# Mutating a minibinder against a helix-turn-helix regulator

The binder covered a patch of two neighboring helices, the loop joining them, and a stretch nearer the C terminus of its target, a helix-turn-helix transcriptional regulator from Pseudomonadota. This surface mixed charged, polar and nonpolar side chains. All structures and binding effects were computed, not measured.

Target sequence: MEIREVLALNLRNCRQAQELSQEELAHRAEIDRTYISSLERCVYAASIDVLDRLAHVLGVEAADLLRRPDPGAEPAPTSET

Starting binder, 65 residues with three helices: MPSEEARREFRQYLKERAQRRIDRLKAEGKEGSPAYKAALKLYKIGLDGPDEALDRYFARSPAYQ

Backbone model:
């Protein structure tokens, strides 16, 4: 599973587990709703700052959003642009 | 703004909804997943979270509008 797909999966699942729409999550994280939508559709890579803000709203760690569903894999890289 | 009585009732409601989601995630073998952590946060907001966090959910809940 590619890293953008991992992020999209975790972001969507965490958002839904907190019963937040994309708009509500964007509002609380102070991020553009279109950016949230693009992350969930695997269109963009998230910045580290965006990951941190989303994780705080969702009650998880930034590393959790990058956690692969297969625990046998190496950890994903921590840095992008 | 909700009354204190409405908040108390909504805390119970939110806690029960969060518990059902937690139970569903456990049944799917997803205990320890990021989604499970997020569901636990929702449960904690209902249980003893600050009123401000609770009120954000209250304002968006159709069942309590």
């Amino acid at each position: 599973m590619e890293i953008r797909e991992v992020l999209a999966l975790n972001l969507r699942n965490c958002r839904q587990a907190q019963e937040l729409s994309q708009e509500e999550l964007a509002h609380r994280a102070e991020i553009d709703r279109t950016y949230i939508s693009s992350l969930e559709r695997c269109v963009y890579a998230a910045s580290i700052d965006v990951l941190d803000r989303l994780a705080h709203v969702l009650g998880v760690e930034a590393a959790d959003l990058l956690r692969r569903p297969d625990p046998g894999a190496e950890p994903a890289p921590t840095s992008e642009t | 703004m909700p009354s204190e009585e409405a908040r108390r009732e909504f805390r119970q409601y939110l806690k029960e909804r969060a518990q059902r989601r937690i139970d569903r995630l456990k049944a799917e073998g997803k205990e320890g997943s990021p989604a499970y952590k997020a569901a636990l946060k929702l449960y904690k907001i209902g249980l003893d979270g600050p009123d401000e966090a609770l009120d954000r959910y209250f304002a968006r809940s159709p069942a309590y509008q």

Each mutant was made from the best design so far and compared with it. Mutated positions always belong to the binder.

## Y to R at position 57

Y57, on helix 3, lay against target L20 and hydrogen-bonded to the backbone and side chain of target Q18. The predicted consequence of arginine was stronger binding, and it was kept. R57 preserved both hydrogen bonds but left L20 and sat near the target's like-charged R28. The gain may have arisen elsewhere: binder K41 moved away from R28, while binder R21 and R60 gained packing against target Q16 and H27, respectively.

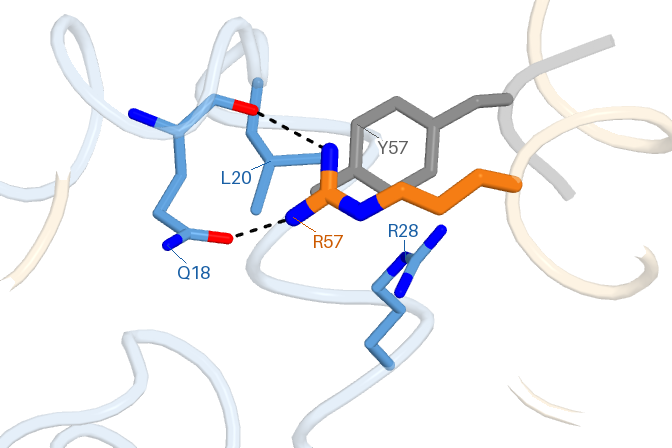
Y to R at position 57, with the old side chain gray, the new one orange, and target Q18, L20 and R28 blue. These views use one predicted model apiece and draw its polar contacts as dashes; only those that persist from model to model count as bonds in the text.

## R to E at position 56

R56, also on helix 3, only grazed target R28. With glutamate there, the target was predicted to find the binder a tighter partner, and the mutation was carried forward. E56 formed a salt bridge with R28, so relief of charge repulsion probably helped.

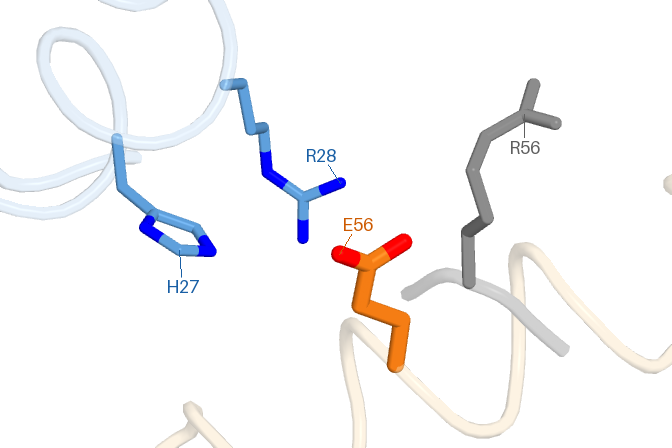
R to E at position 56, beside target H27 and R28.

## M to G at position 1 and K to R at position 41

M1 had no lasting target contact; K41, on helix 2, touched target G59 and hydrogen-bonded to the backbone of target H56. Predicted binding rose, and both mutations stayed. G1 made no steady contact and R41 kept only G59, so the contacts neither explained the gain nor showed which mutation supplied it.

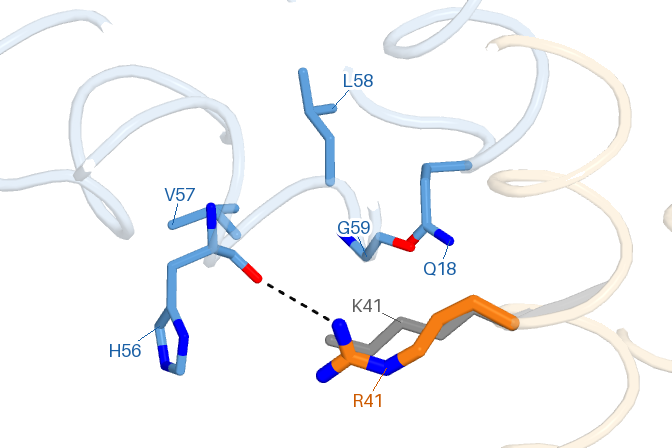
K to R at position 41, near target H56 and G59.

## P to I at position 34 and E to D at position 56

P34, at the start of helix 2, rested on target D64 and R67, while E56 now only brushed target R28. Carrying both mutations, the binder was expected to attach far less firmly, and they were dropped. It could not be placed reliably on the target. Losing proline's rigid ring or shortening the acidic side chain could have been responsible.

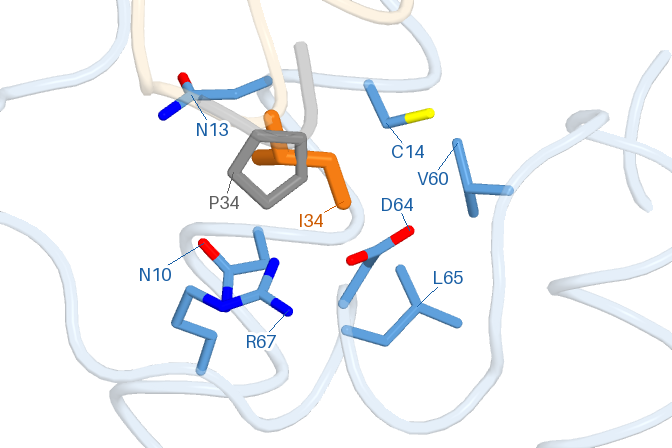
P to I at position 34, near target C14, D64 and R67.

## P to Y at position 34

Here the proline against target D64 and R67 was replaced alone. The computed consequence was greatly weakened binding, so P34 stayed. No dependable bound arrangement emerged. Proline suits the start of a helix, and bulky tyrosine may have disturbed that turn or crowded the target.

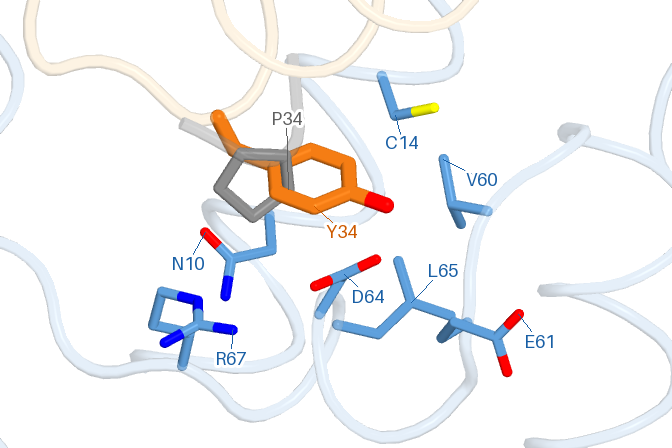
P to Y at position 34, near target V60, D64 and R67.

## K to S at position 37 and A to I at position 38

On helix 2, K37 touched target V60 and formed a salt bridge with target D64. A38 sat against target C14, its backbone hydrogen-bonded to target Q18. The mutant was modelled as a looser partner and set aside. S37 lost both contacts, while I38 touched target C14, A17, Q18 and V60. The binder shifted, and its L42 left target Q18 and E19. The lost salt bridge, the added bulk, or both probably hurt.

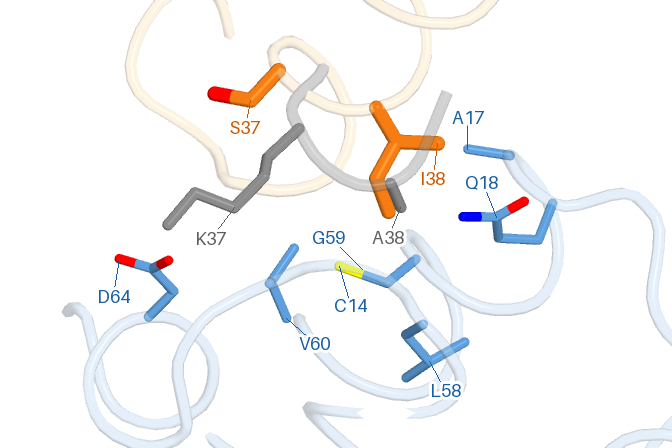
K to S at position 37 and A to I at position 38, with target C14, Q18, V60 and D64.

## R to L at position 41

R41 lay against target G59. Given leucine, predicted binding dropped, and arginine was retained. L41 still touched G59, so the contacts offered no explanation, though a long, charged side chain may suit this spot better.

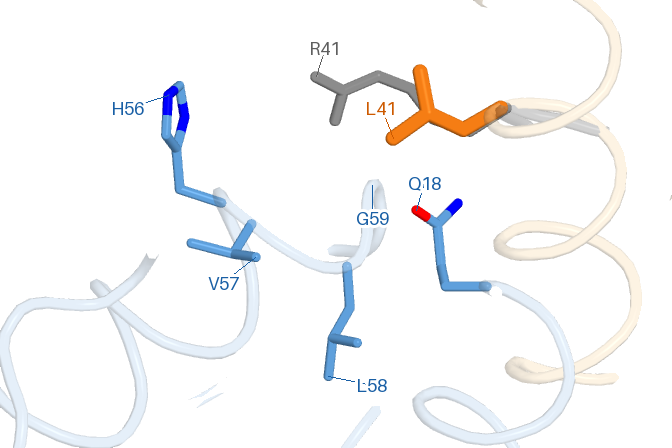
R to L at position 41, near target Q18 and G59.

## R to N at position 17 and P to Y at position 62

R17, on helix 1, formed a salt bridge with target E19; the loop residue P62 had no steady partner. This mutant was predicted to attach much less firmly and was discarded. Its placement was uncertain. Short, neutral asparagine cannot form that salt bridge, a plausible cause, although the two mutations were not separated.

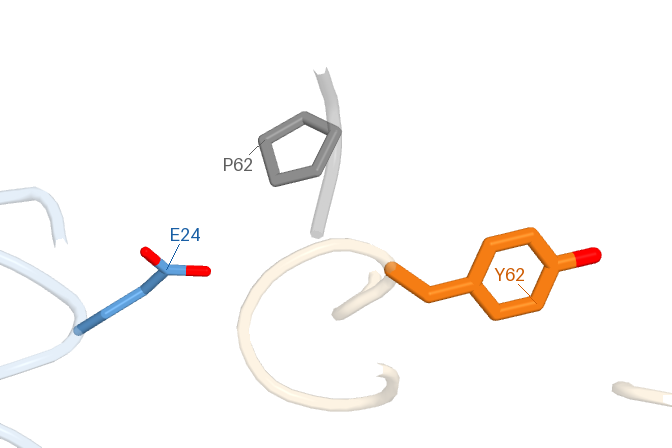
P to Y at position 62, overlaid on the earlier design's pose, with target E24.

## P to N at position 34 and R to K at position 60

P34 contacted target D64 and R67, and R60, on helix 3, leaned on target E24 and H27. The predicted result was sharply weakened binding, and neither mutation was kept. No trustworthy complex was obtained. Proline loss was again a suspect, but lysine also lacks arginine's broad, flat tip for packing.

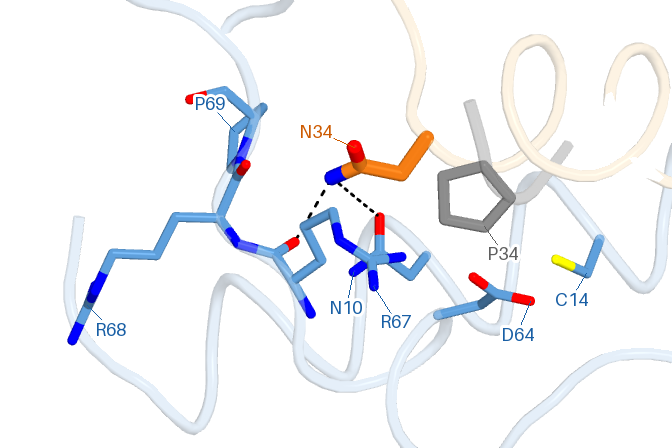
P to N at position 34, near target D64, R67 and P69.

## K to H at position 37 and I to V at position 45

K37 met target V60 and D64, whereas I45, farther along helix 2, scarcely reached target Q18. The target was expected to find this mutant a far looser partner, so it was dropped. Its contacts could not be assigned with confidence. Histidine, shorter and mostly uncharged, probably could not replace the salt bridge to D64, though valine may also have contributed.

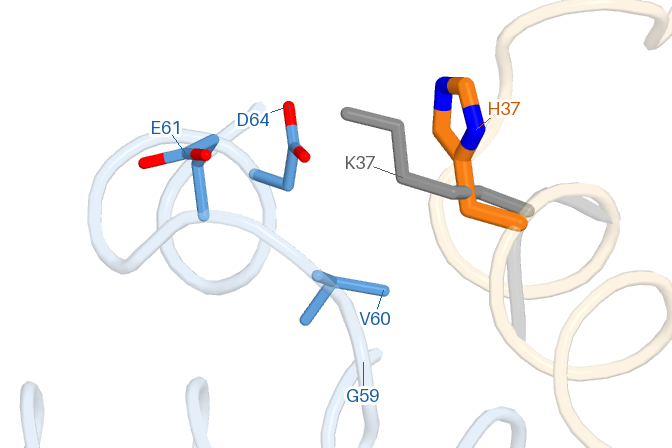
K to H at position 37, beside target V60, E61 and D64.

## P to Q at position 34 and A to M at position 35

P34 sat on target D64 and R67, and its neighbor A35 on target N13. Computed binding fell steeply, and the best design so far stood. The model gave no reliable binding position. Two longer, flexible side chains may have fitted poorly where compact ones had been.

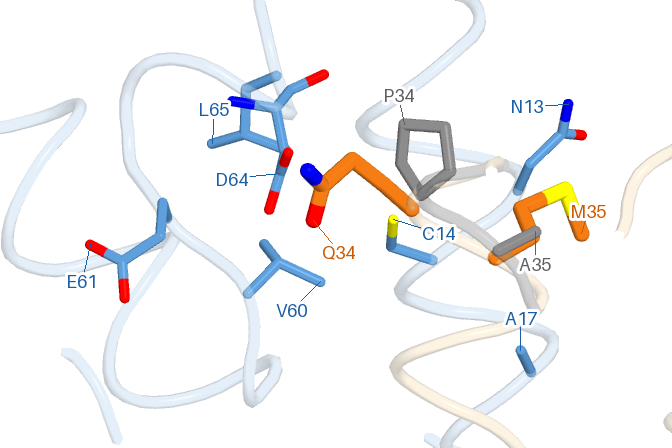
P to Q at position 34 and A to M at position 35, overlaid on the earlier design's pose, with target N13, C14 and D64.

## A to V at position 35

This time A35, touching target N13, changed alone. Carrying valine, the binder was predicted to attach about as firmly, and alanine was retained. V35 also touched N13, suggesting room for a slightly larger group but no reward for it.

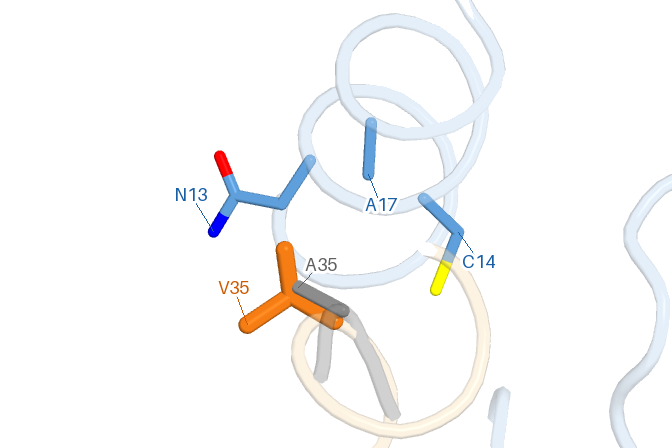
A to V at position 35, beside target N13, C14 and A17.

## S to Y at position 33 and E to S at position 56

S33, in the loop before helix 2, made only glancing contact with target R67, as E56 did with target R28. The modelled consequence was strengthened binding, and this became the best design so far. Y33 lay against target P69, and S56 hydrogen-bonded to R28. Aromatic rings pack well on proline and serine can accept a hydrogen bond from arginine, so either mutation could have helped.

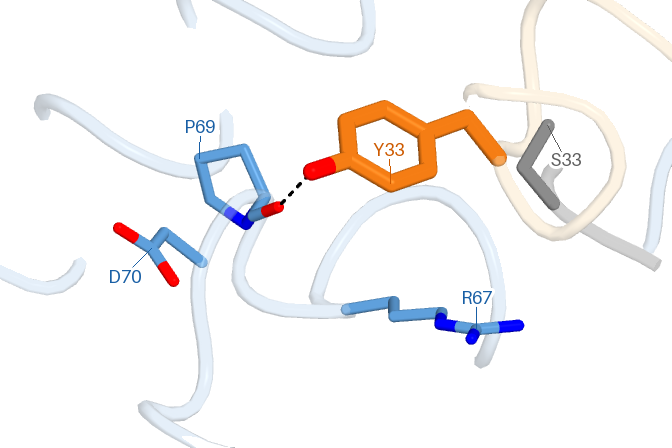
S to Y at position 33, with target R67, P69 and D70.

## G to D at position 29 and I to W at position 45

G29, in a loop, had no stable target contact, and I45 just skimmed target Q18. The mutant was predicted to be a much looser partner and was rejected. Neither new residue steadily touched the target, and binder S56 lost its hydrogen bond to target R28. These small changes hardly explained so large a loss; removing a flexible glycine or adding bulky tryptophan may have strained the binder itself.

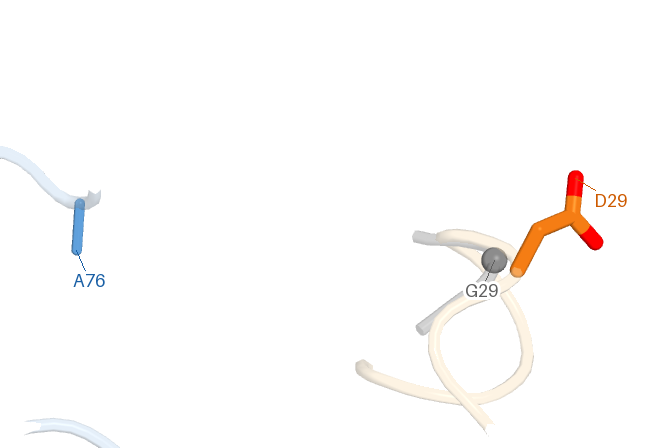
G to D at position 29, with target A76.

## R to K at position 21 and R to E at position 57

R21, on helix 1, touched target Q16 and A17, hydrogen-bonded to the Q16 backbone, and formed a salt bridge with target E19. R57 bonded to target Q18, near target R28. Predicted binding dropped sharply, so both arginines stayed. No clear bound arrangement was found. Glutamate might have attracted R28, but it cannot donate hydrogen bonds to Q18, and lysine may not have reproduced R21's network.

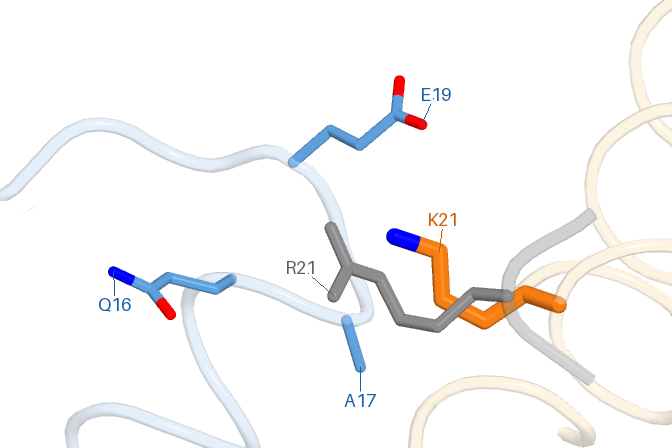
R to K at position 21, beside target Q16, A17 and E19.

## S to R at position 56

This mutation restored the starting residue where S56 hydrogen-bonded to target R28. The binder was expected to attach less firmly, and serine remained. R56 placed positive charge beside R28, and binder R60 lost its packing on target E24. This supported the earlier inference of repulsion here.

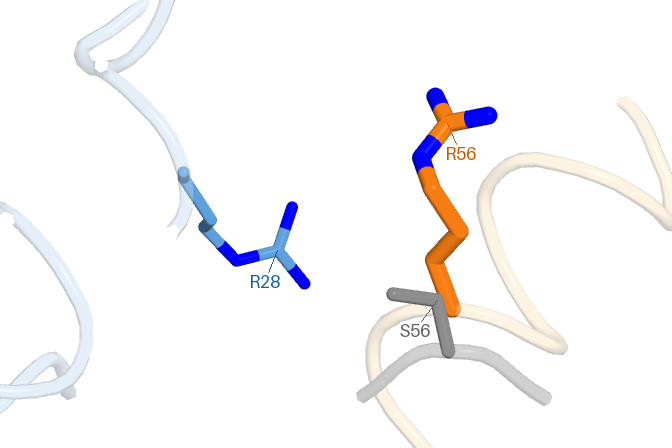
S to R at position 56, with target R28.

## R to L at position 57

R57 hydrogen-bonded to the backbone and side chain of target Q18, close to target R28. The predicted consequence of leucine was far weaker binding, and it was not kept. The mutant could not be positioned confidently. Tyrosine and arginine can both donate hydrogen bonds, unlike leucine or glutamate, so bonding to Q18 probably mattered more than avoiding the nearby positive charge.

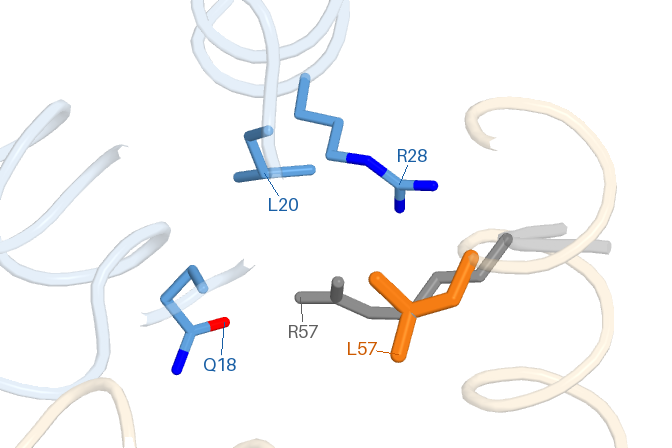
R to L at position 57, overlaid on the earlier design's pose, with target Q18, L20 and R28.

## The final design and what the target favored

The best design overall came from the mutant that introduced Y33 and S56. It also carried G1, R41 and R57, and was predicted to bind far better than the start, with a confidently modelled interface.

Final sequence: GPSEEARREFRQYLKERAQRRIDRLKAEGKEGYPAYKAALRLYKIGLDGPDEALDSRFARSPAYQ

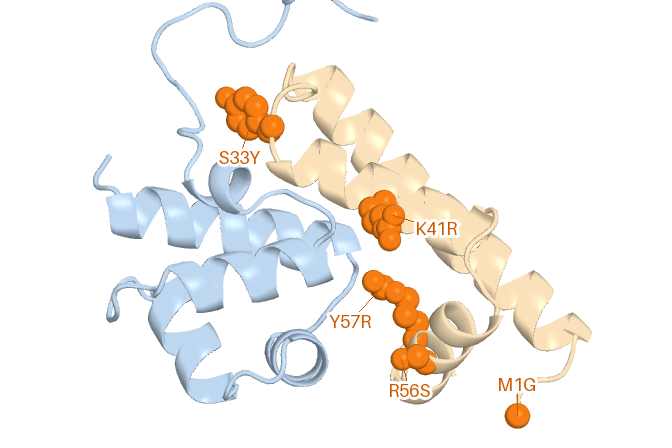
The final complex, with the target pale blue, the binder pale orange, and side chains that differ from the start as orange spheres.

The predictions favored a binder that surrounded target Q18 and E19 with hydrogen-bond donors: arginines at 17 and 21 for E19, and arginine at 57 for Q18. Of these, only position 57 was changed alone. Elsewhere on helix 3, they favored serine or glutamate over arginine at 56, opposite target R28, while binder R60 covered target E24 and H27.

On helix 2, the favored pattern was proline at 34, small residues at 35 and 38, lysine at 37 for target D64, and arginine over leucine at 41, with L42 resting on target Q18 and E19. Tyrosine at 33 extended the interface to target P69, though its own contribution was not isolated.

The predictions disfavored positive charge at 56, leucine at 57, and every mutant lacking P34. Paired mutations that replaced salt-bridging residues, or added bulk at 38 or 45, also fared poorly, although the blame could not be assigned to one position.